Fitting a Nanobody to the Copper Resistance Protein CopC

How do you grip a surface that offers both bare backbone and very mixed side chains? This site on CopC, from the Rhizobium/Agrobacterium group, runs from a loop of glycine, alanine and proline into a strand carrying aromatic, aliphatic and charged residues. A binder has to cover nonpolar surface while finding partners for the polar groups it buries.

The target sequence is: MRRLPTTLWAMALGFVIVNAVSAWGDGFENVILSSTKDAKESEATFTTDTPKIFVQAHMTDAVKSGSTVVVSWIAVDTGGAAPPNYKIDEVSLHVILANVIDSALSKPNNGWPVGDYNVVFSVDGAVRETIDFKVK

The starting nanobody is: QVQLQESGGGLVQPGGSLRLSCAASGSISGDFFLGWYRQPPGKQREWVATIDSDGTLMYADSVKGRFAISRDNAKNTVYLQMNDLKPEDTAVYYCNAHLSGRDSWGQGTQVTVSS

This is the structural model for those sequences.
Amino acid sequence: MRRLPTTLWAMALGFVIVNAVSAWGDGFENVILSSTKDAKESEATFTTDTPKIFVQAHMTDAVKSGSTVVVSWIAVDTGGAAPPNYKIDEVSLHVILANVIDSALSKPNNGWPVGDYNVVFSVDGAVRETIDFKVK
Amino acid sequence: QVQLQESGGGLVQPGGSLRLSCAASGSISGDFFLGWYRQPPGKQREWVATIDSDGTLMYADSVKGRFAISRDNAKNTVYLQMNDLKPEDTAVYYCNAHLSGRDSWGQGTQVTVSS
């Protein structure tokens, strides 16, 4: 399931059309993907020689203390450089006090394969957030 | 880190078969992605086949129906059965074991398909 927009909050009058809040997006806000650590602006496209790609997200109260959060880096389609939906790497955090989760992925020795990628945030095995990016 | 050694490459005529073996120095059961890649002459390394961490078998479109990946956990070995070989299958074939951002590669075995 792909990331759903978190900005769809159109409500009018007493016949409120409740947009389905994606349970998969609950628990994470201010998700930033960047070639720079601690960036304030998210990027969606990188080059094959980008040294490192960073992701950071703030966890909301929907991520309970005691949960395990996993950040997974996925090569979705790299034109045959890797299998489809290939899990490149992941990091796991057992949540006690932290409100921020971050991860980074370094450039492979031969550069990033050109293609489509995403970063997936999971809580106790359930996908909550997916951020897409490209390498070209 | 698992150490890998490929064997079974060689020269074969079009339509022929080969079986590649990849012996591992440590257990390859569990969460590994186990796979074969190849590097054709003058081209970048490309993916061929994978056993994913759930045991699902996946193949590149160019080899579907002709190649079969398997493993024998007791022998700690991954196999690639290659049937109906074509000249475009000519490459150095590499075994790979991937776990959580770490890759182990073998040194490669040459497969040459030529009349």

Numbering is sequential along each chain, rather than following an antibody scheme. All structures and outcomes here are computed, and none has been tested experimentally. Every change is to the nanobody, and each mutant is compared with the working design, the best so far.

At the outset, the nanobody's framework Trp47 lies against target Ala82, Pro83 and Pro84 and shares a backbone hydrogen bond with Gly80. Its three variable loops, CDR1 to CDR3, supply the other contacts.

Q: What happens with Gly101→His, in CDR3?

A: The change is predicted to be deleterious. Gly101 makes a backbone-to-backbone hydrogen bond with target Ile88, whereas the mutant cannot be placed reliably on CopC. A bulky ring may fit poorly so close to the strand.

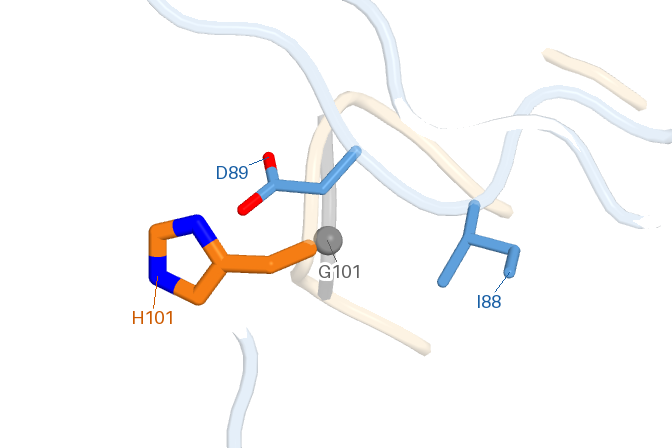
Gly101→His beside target Ile88 and Asp89, with the old side chain gray, the new one orange and target residues blue. Each close-up shows one of several predicted models, with close polar atoms joined by dashes; some don't hold up in repeat predictions, and the text doesn't count them.

Q: Does Asp52→Asn, which removes a charge from CDR2, matter?

A: It is predicted to be neutral. Neither side chain keeps up a contact with the target, which probably explains the indifference. The starting design stays.

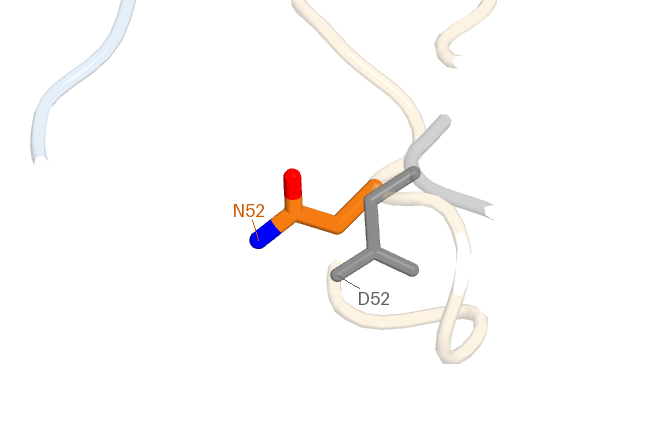
Asp52→Asn, with no target residue near enough to draw.

Q: How do His98→Glu and Gly101→Arg fare together in CDR3?

A: The pair is predicted to be strongly deleterious. His98 rests against target Tyr86 and Ile88, hydrogen bonding to Tyr86 and to the backbone of Lys87 and Ile88. With both it and Gly101 replaced, no convincing complex emerges. Either change could be responsible.

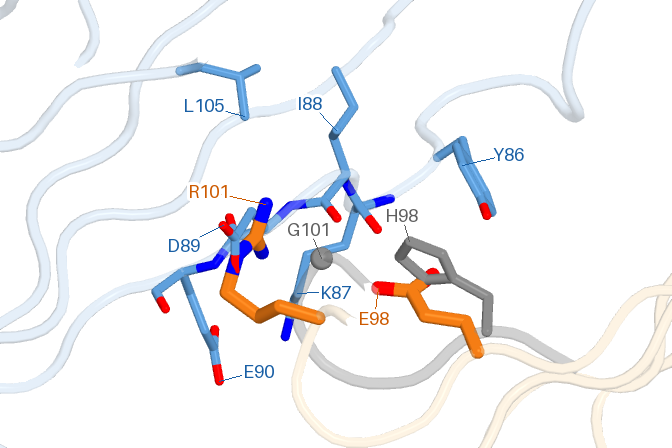
His98→Glu and Gly101→Arg overlaid on the earlier pose, with target Tyr86 through Glu90 and Leu105.

Q: What about Phe33→Arg in CDR1, with Asp103→Gly in CDR3?

A: This mutant is also predicted to be strongly deleterious, and its position on CopC is uncertain. Phe33 lies against target Tyr86 and Lys87, while Asp103 only grazes Tyr86. Losing the aromatic ring is a plausible cause, though the changes are not separated.

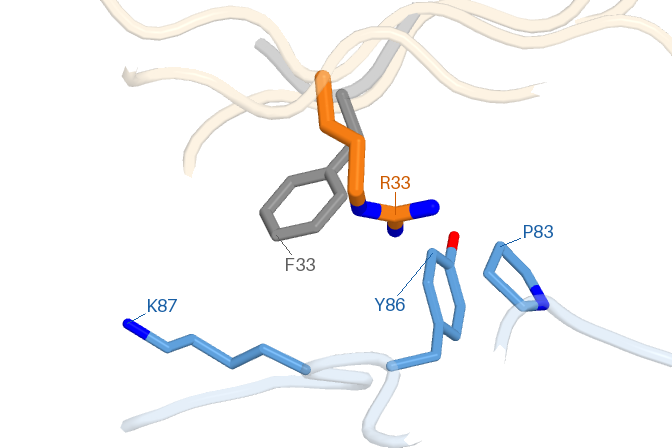
Phe33→Arg overlaid on the earlier pose, with target Pro83, Tyr86 and Lys87.

Q: What does Thr50→Val do in CDR2?

A: It is predicted to be beneficial, and the mutant becomes the working design. Both residues touch target Pro83, but valine replaces a hydroxyl with a methyl, likely a better neighbor for the nonpolar proline ring. The nanobody's Trp47 also settles against target Gly80.

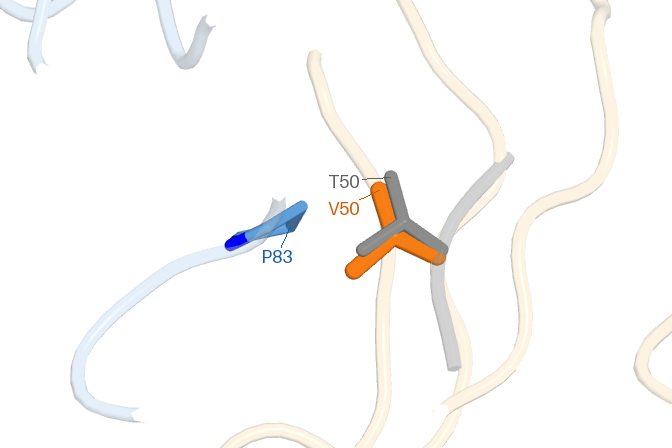
Thr50→Val beside target Pro83, with the old binder overlaid on the new pose.

Q: Staying in CDR2, what follows from Asp54→Val and Met58→Tyr?

A: Together they are predicted to be deleterious. Position 54 has no lasting target contact either way. Met58 touches target Pro83 and Pro84, but tyrosine does not, perhaps because its rigid ring adapts less easily. The nanobody's His98 also loses its hydrogen bonds to target Tyr86 and Lys87.

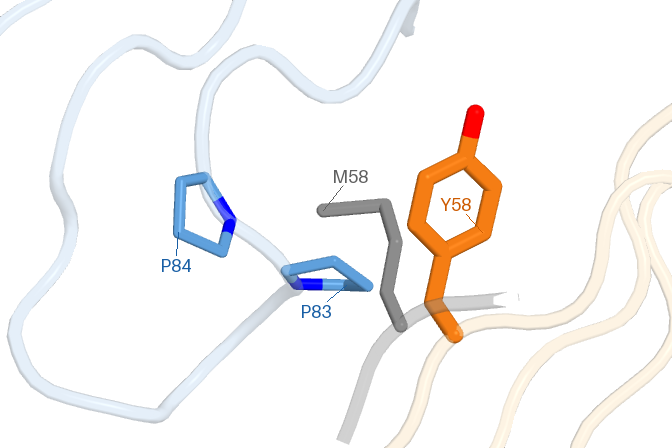
Met58→Tyr with target Pro83 and Pro84.

Q: How does Gly101→Asn turn out?

A: The prediction is beneficial, so Asn101 is carried forward. It keeps the backbone bond to target Ile88, trades a bond to Asp89 for one to the Ser106 backbone, and nestles against Ile88, Asp89 and Leu105. The pose shifts, and His98 gives up its bonds to target Tyr86 and Lys87. This compact amide apparently finds room where histidine may not.

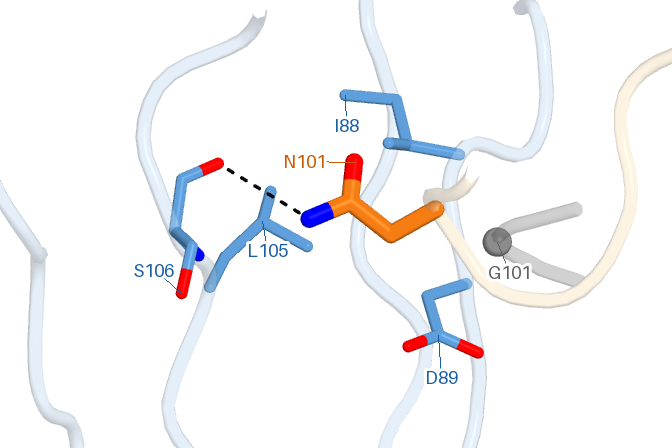
Gly101→Asn with target Ile88, Asp89, Leu105 and Ser106.

Q: And next door, Ser100→Asn?

A: Here the change is predicted to be strongly deleterious. Ser100 only brushes target Ile88 and Asp89, and asparagine holds no regular contact. The nanobody moves: Trp47 gains a bond to the target's Ala82 backbone, but His98 stops resting on Ile88, and Asn101 loses its Ile88 bond and Leu105 contact. The larger residue may disturb how CDR3 sits.

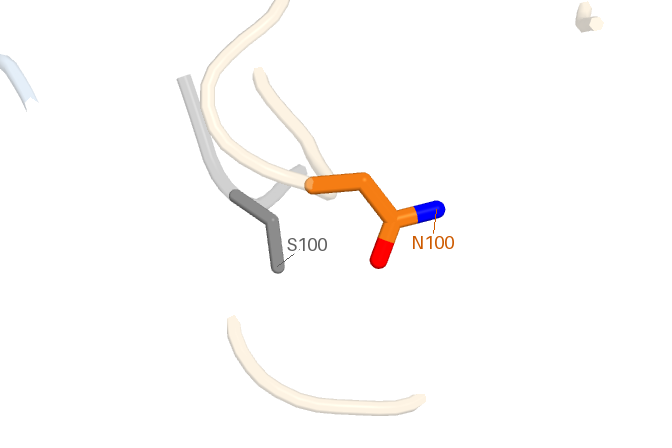
Ser100→Asn, with the old binder overlaid on the new pose and no target residue near enough to draw.

Q: What is the effect of His98→Pro?

A: A strongly deleterious effect is predicted. His98 touches target Tyr86 and Ile88 and bonds to the Ile88 backbone, while the mutant finds no dependable pose. Proline lacks histidine's polar ring and may also distort the nanobody's backbone.

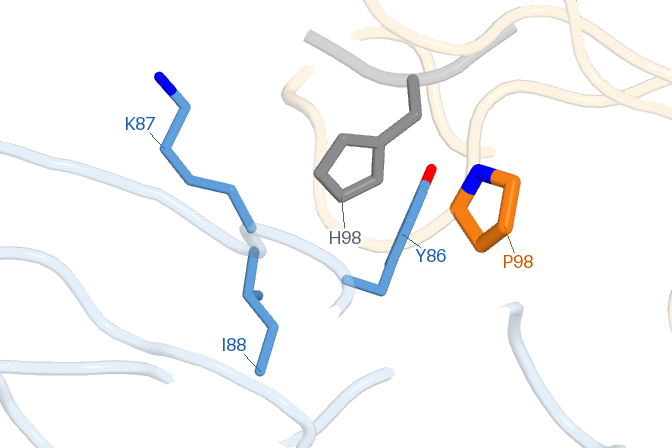
His98→Pro overlaid on the earlier pose, with target Tyr86, Lys87 and Ile88.

Q: What if Phe33→Tyr is combined with Asp52→Asn?

A: The combination is predicted to be beneficial, and both changes enter the working design. Tyr33 stays against target Tyr86 and now hydrogen bonds to the Lys87 backbone, while Asn52 remains out of contact. The nanobody's Asp31 gains a salt bridge to target Lys87, though it nears the like-charged Glu90. His98 regains its bond to target Tyr86 but stops resting on Ile88, and Asn101 loses its Ile88 bond and Leu105 contact. Since Asp52→Asn was neutral earlier, tyrosine is the likelier contributor.

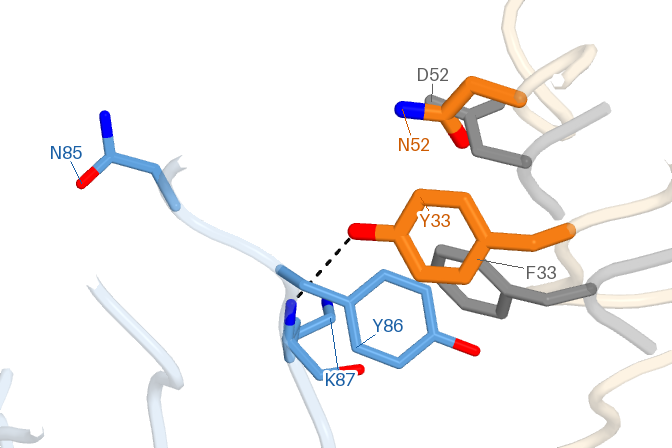
Phe33→Tyr and Asp52→Asn, with target Asn85, Tyr86 and Lys87.

Q: How do Tyr33→Asp and Ser100→Ala compare?

A: They are predicted to be deleterious as a pair. Asp33 touches and hydrogen bonds to target Tyr86, but the Lys87 backbone bond is gone, as are the Asp31 salt bridge and the His98 bond to Tyr86. Renewed CDR3 contacts with target Ile88 and Leu105 evidently do not compensate. Ala100 skims the strand much as serine does, so suspicion falls on position 33.

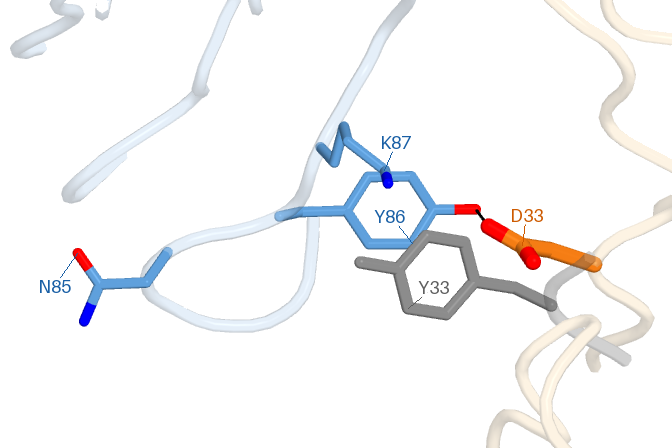
Tyr33→Asp with target Asn85, Tyr86 and Lys87.

Q: What comes of Leu99→Ile with Asn101→Gly, in CDR3?

A: This pairing is predicted to be beneficial and becomes the working design. Position 99 has no consistent target contact before or after. Asn101 by now rests only on target Asp89, and glycine just grazes Ile88 and Asp89. The contacts do not explain the gain, and neither change can be credited alone.

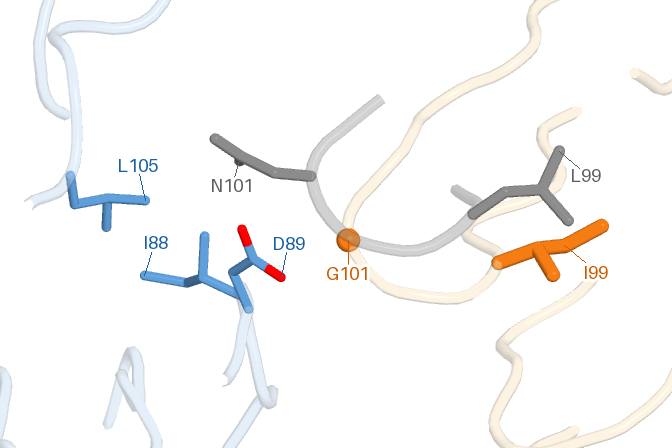
Asn101→Gly and Leu99→Ile, with target Ile88, Asp89 and Leu105.

Q: What does Tyr33→Phe do on its own?

A: Removing the hydroxyl is predicted to be deleterious. Phenylalanine still meets target Tyr86 but neither touches Lys87 nor bonds to its backbone. New contacts from the nanobody's Glu46, Trp47 and His98 do not make up the difference. This isolates the value of tyrosine, probably through its backbone hydrogen bond.

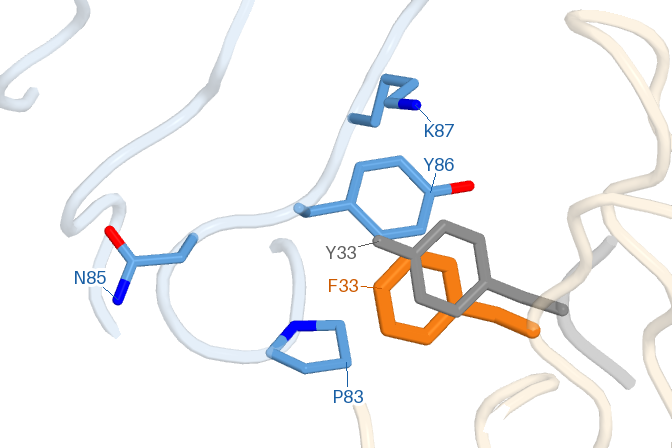
Tyr33→Phe with target Pro83, Asn85, Tyr86 and Lys87.

Q: Does Met58→Leu make a difference?

A: The swap is predicted to be neutral, so Met58 stays. Methionine leans on target Pro83 and leucine scarcely reaches it, suggesting that close contact here is not essential.

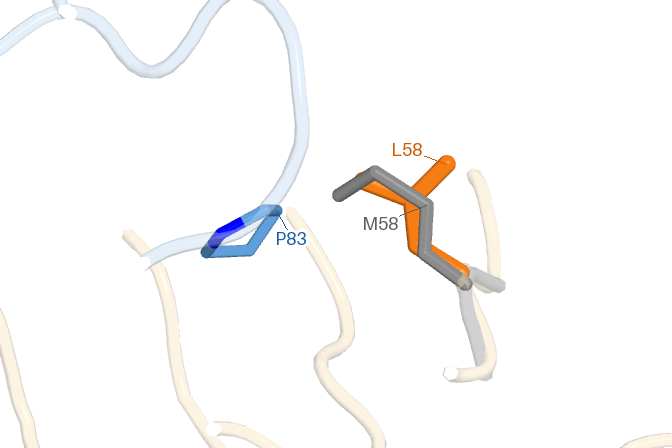
Met58→Leu beside target Pro83.

Q: How does Tyr33→Arg fare?

A: It is predicted to be strongly deleterious. Arginine bonds to the backbone of target Pro84 and Asn85, abandoning tyrosine's contacts with Tyr86 and Lys87. The nanobody's Met58 slides from target Pro83 to Pro84, His98 exchanges its Ile88 backbone bond for one to Lys87, and Asp103 bonds to Tyr86. These new hydrogen bonds seem a poor substitute for a well-seated ring.

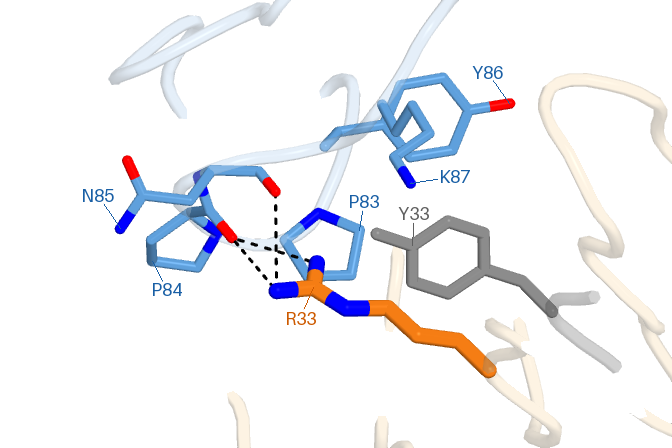
Tyr33→Arg with target Pro83 through Lys87.

Q: What happens with His98→Ala?

A: The outcome is predicted to be strongly deleterious. Histidine rests on target Tyr86 and hydrogen bonds to both Tyr86 and the Ile88 backbone. Alanine makes only a glancing contact with Tyr86, presumably being too short and nonpolar to do either job.

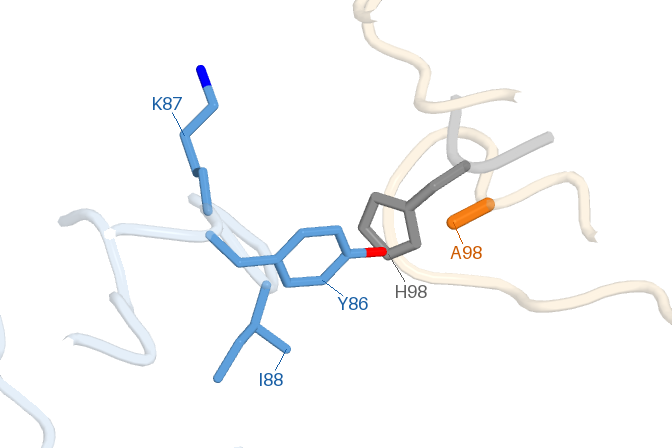
His98→Ala with target Tyr86, Lys87 and Ile88.

The best design overall carries Phe33→Tyr, Thr50→Val, Asp52→Asn and Leu99→Ile, with position 101 back to glycine. It is predicted to be a large improvement on the start, and its interface is modelled with confidence.

Its sequence is: QVQLQESGGGLVQPGGSLRLSCAASGSISGDFYLGWYRQPPGKQREWVAVINSDGTLMYADSVKGRFAISRDNAKNTVYLQMNDLKPEDTAVYYCNAHISGRDSWGQGTQVTVSS

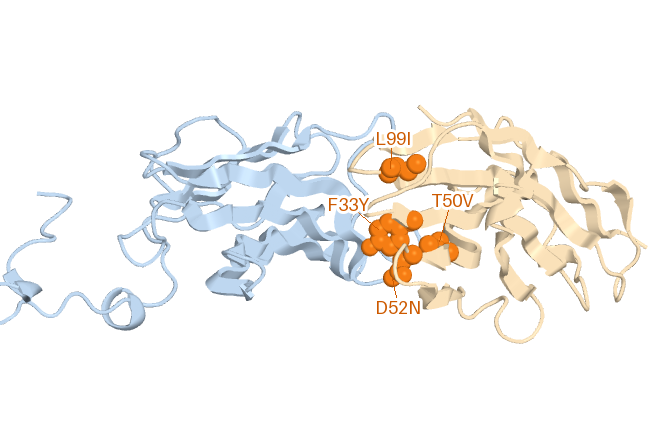
The whole final complex, with the target pale blue, the binder pale orange and side chains that differ from the start as orange spheres.

So what does CopC want? Along its strand, the predictions favor rings that can also hydrogen bond: nanobody Tyr33 against target Tyr86 and Lys87, and nanobody His98 engaging Tyr86 and the Ile88 backbone. Asp31 adds a salt bridge to target Lys87, though it is never varied. Over the target's proline-rich loop, they favor nonpolar cover from Trp47, also unvaried, and Val50, with methionine or leucine at 58.

The predictions argue against charged residues at nanobody position 33, replacing His98, asparagine at 100 and bulky side chains at 101, where glycine or asparagine can serve depending on the surroundings. Tyrosine at 58 is suspect too, although it appears only alongside another change.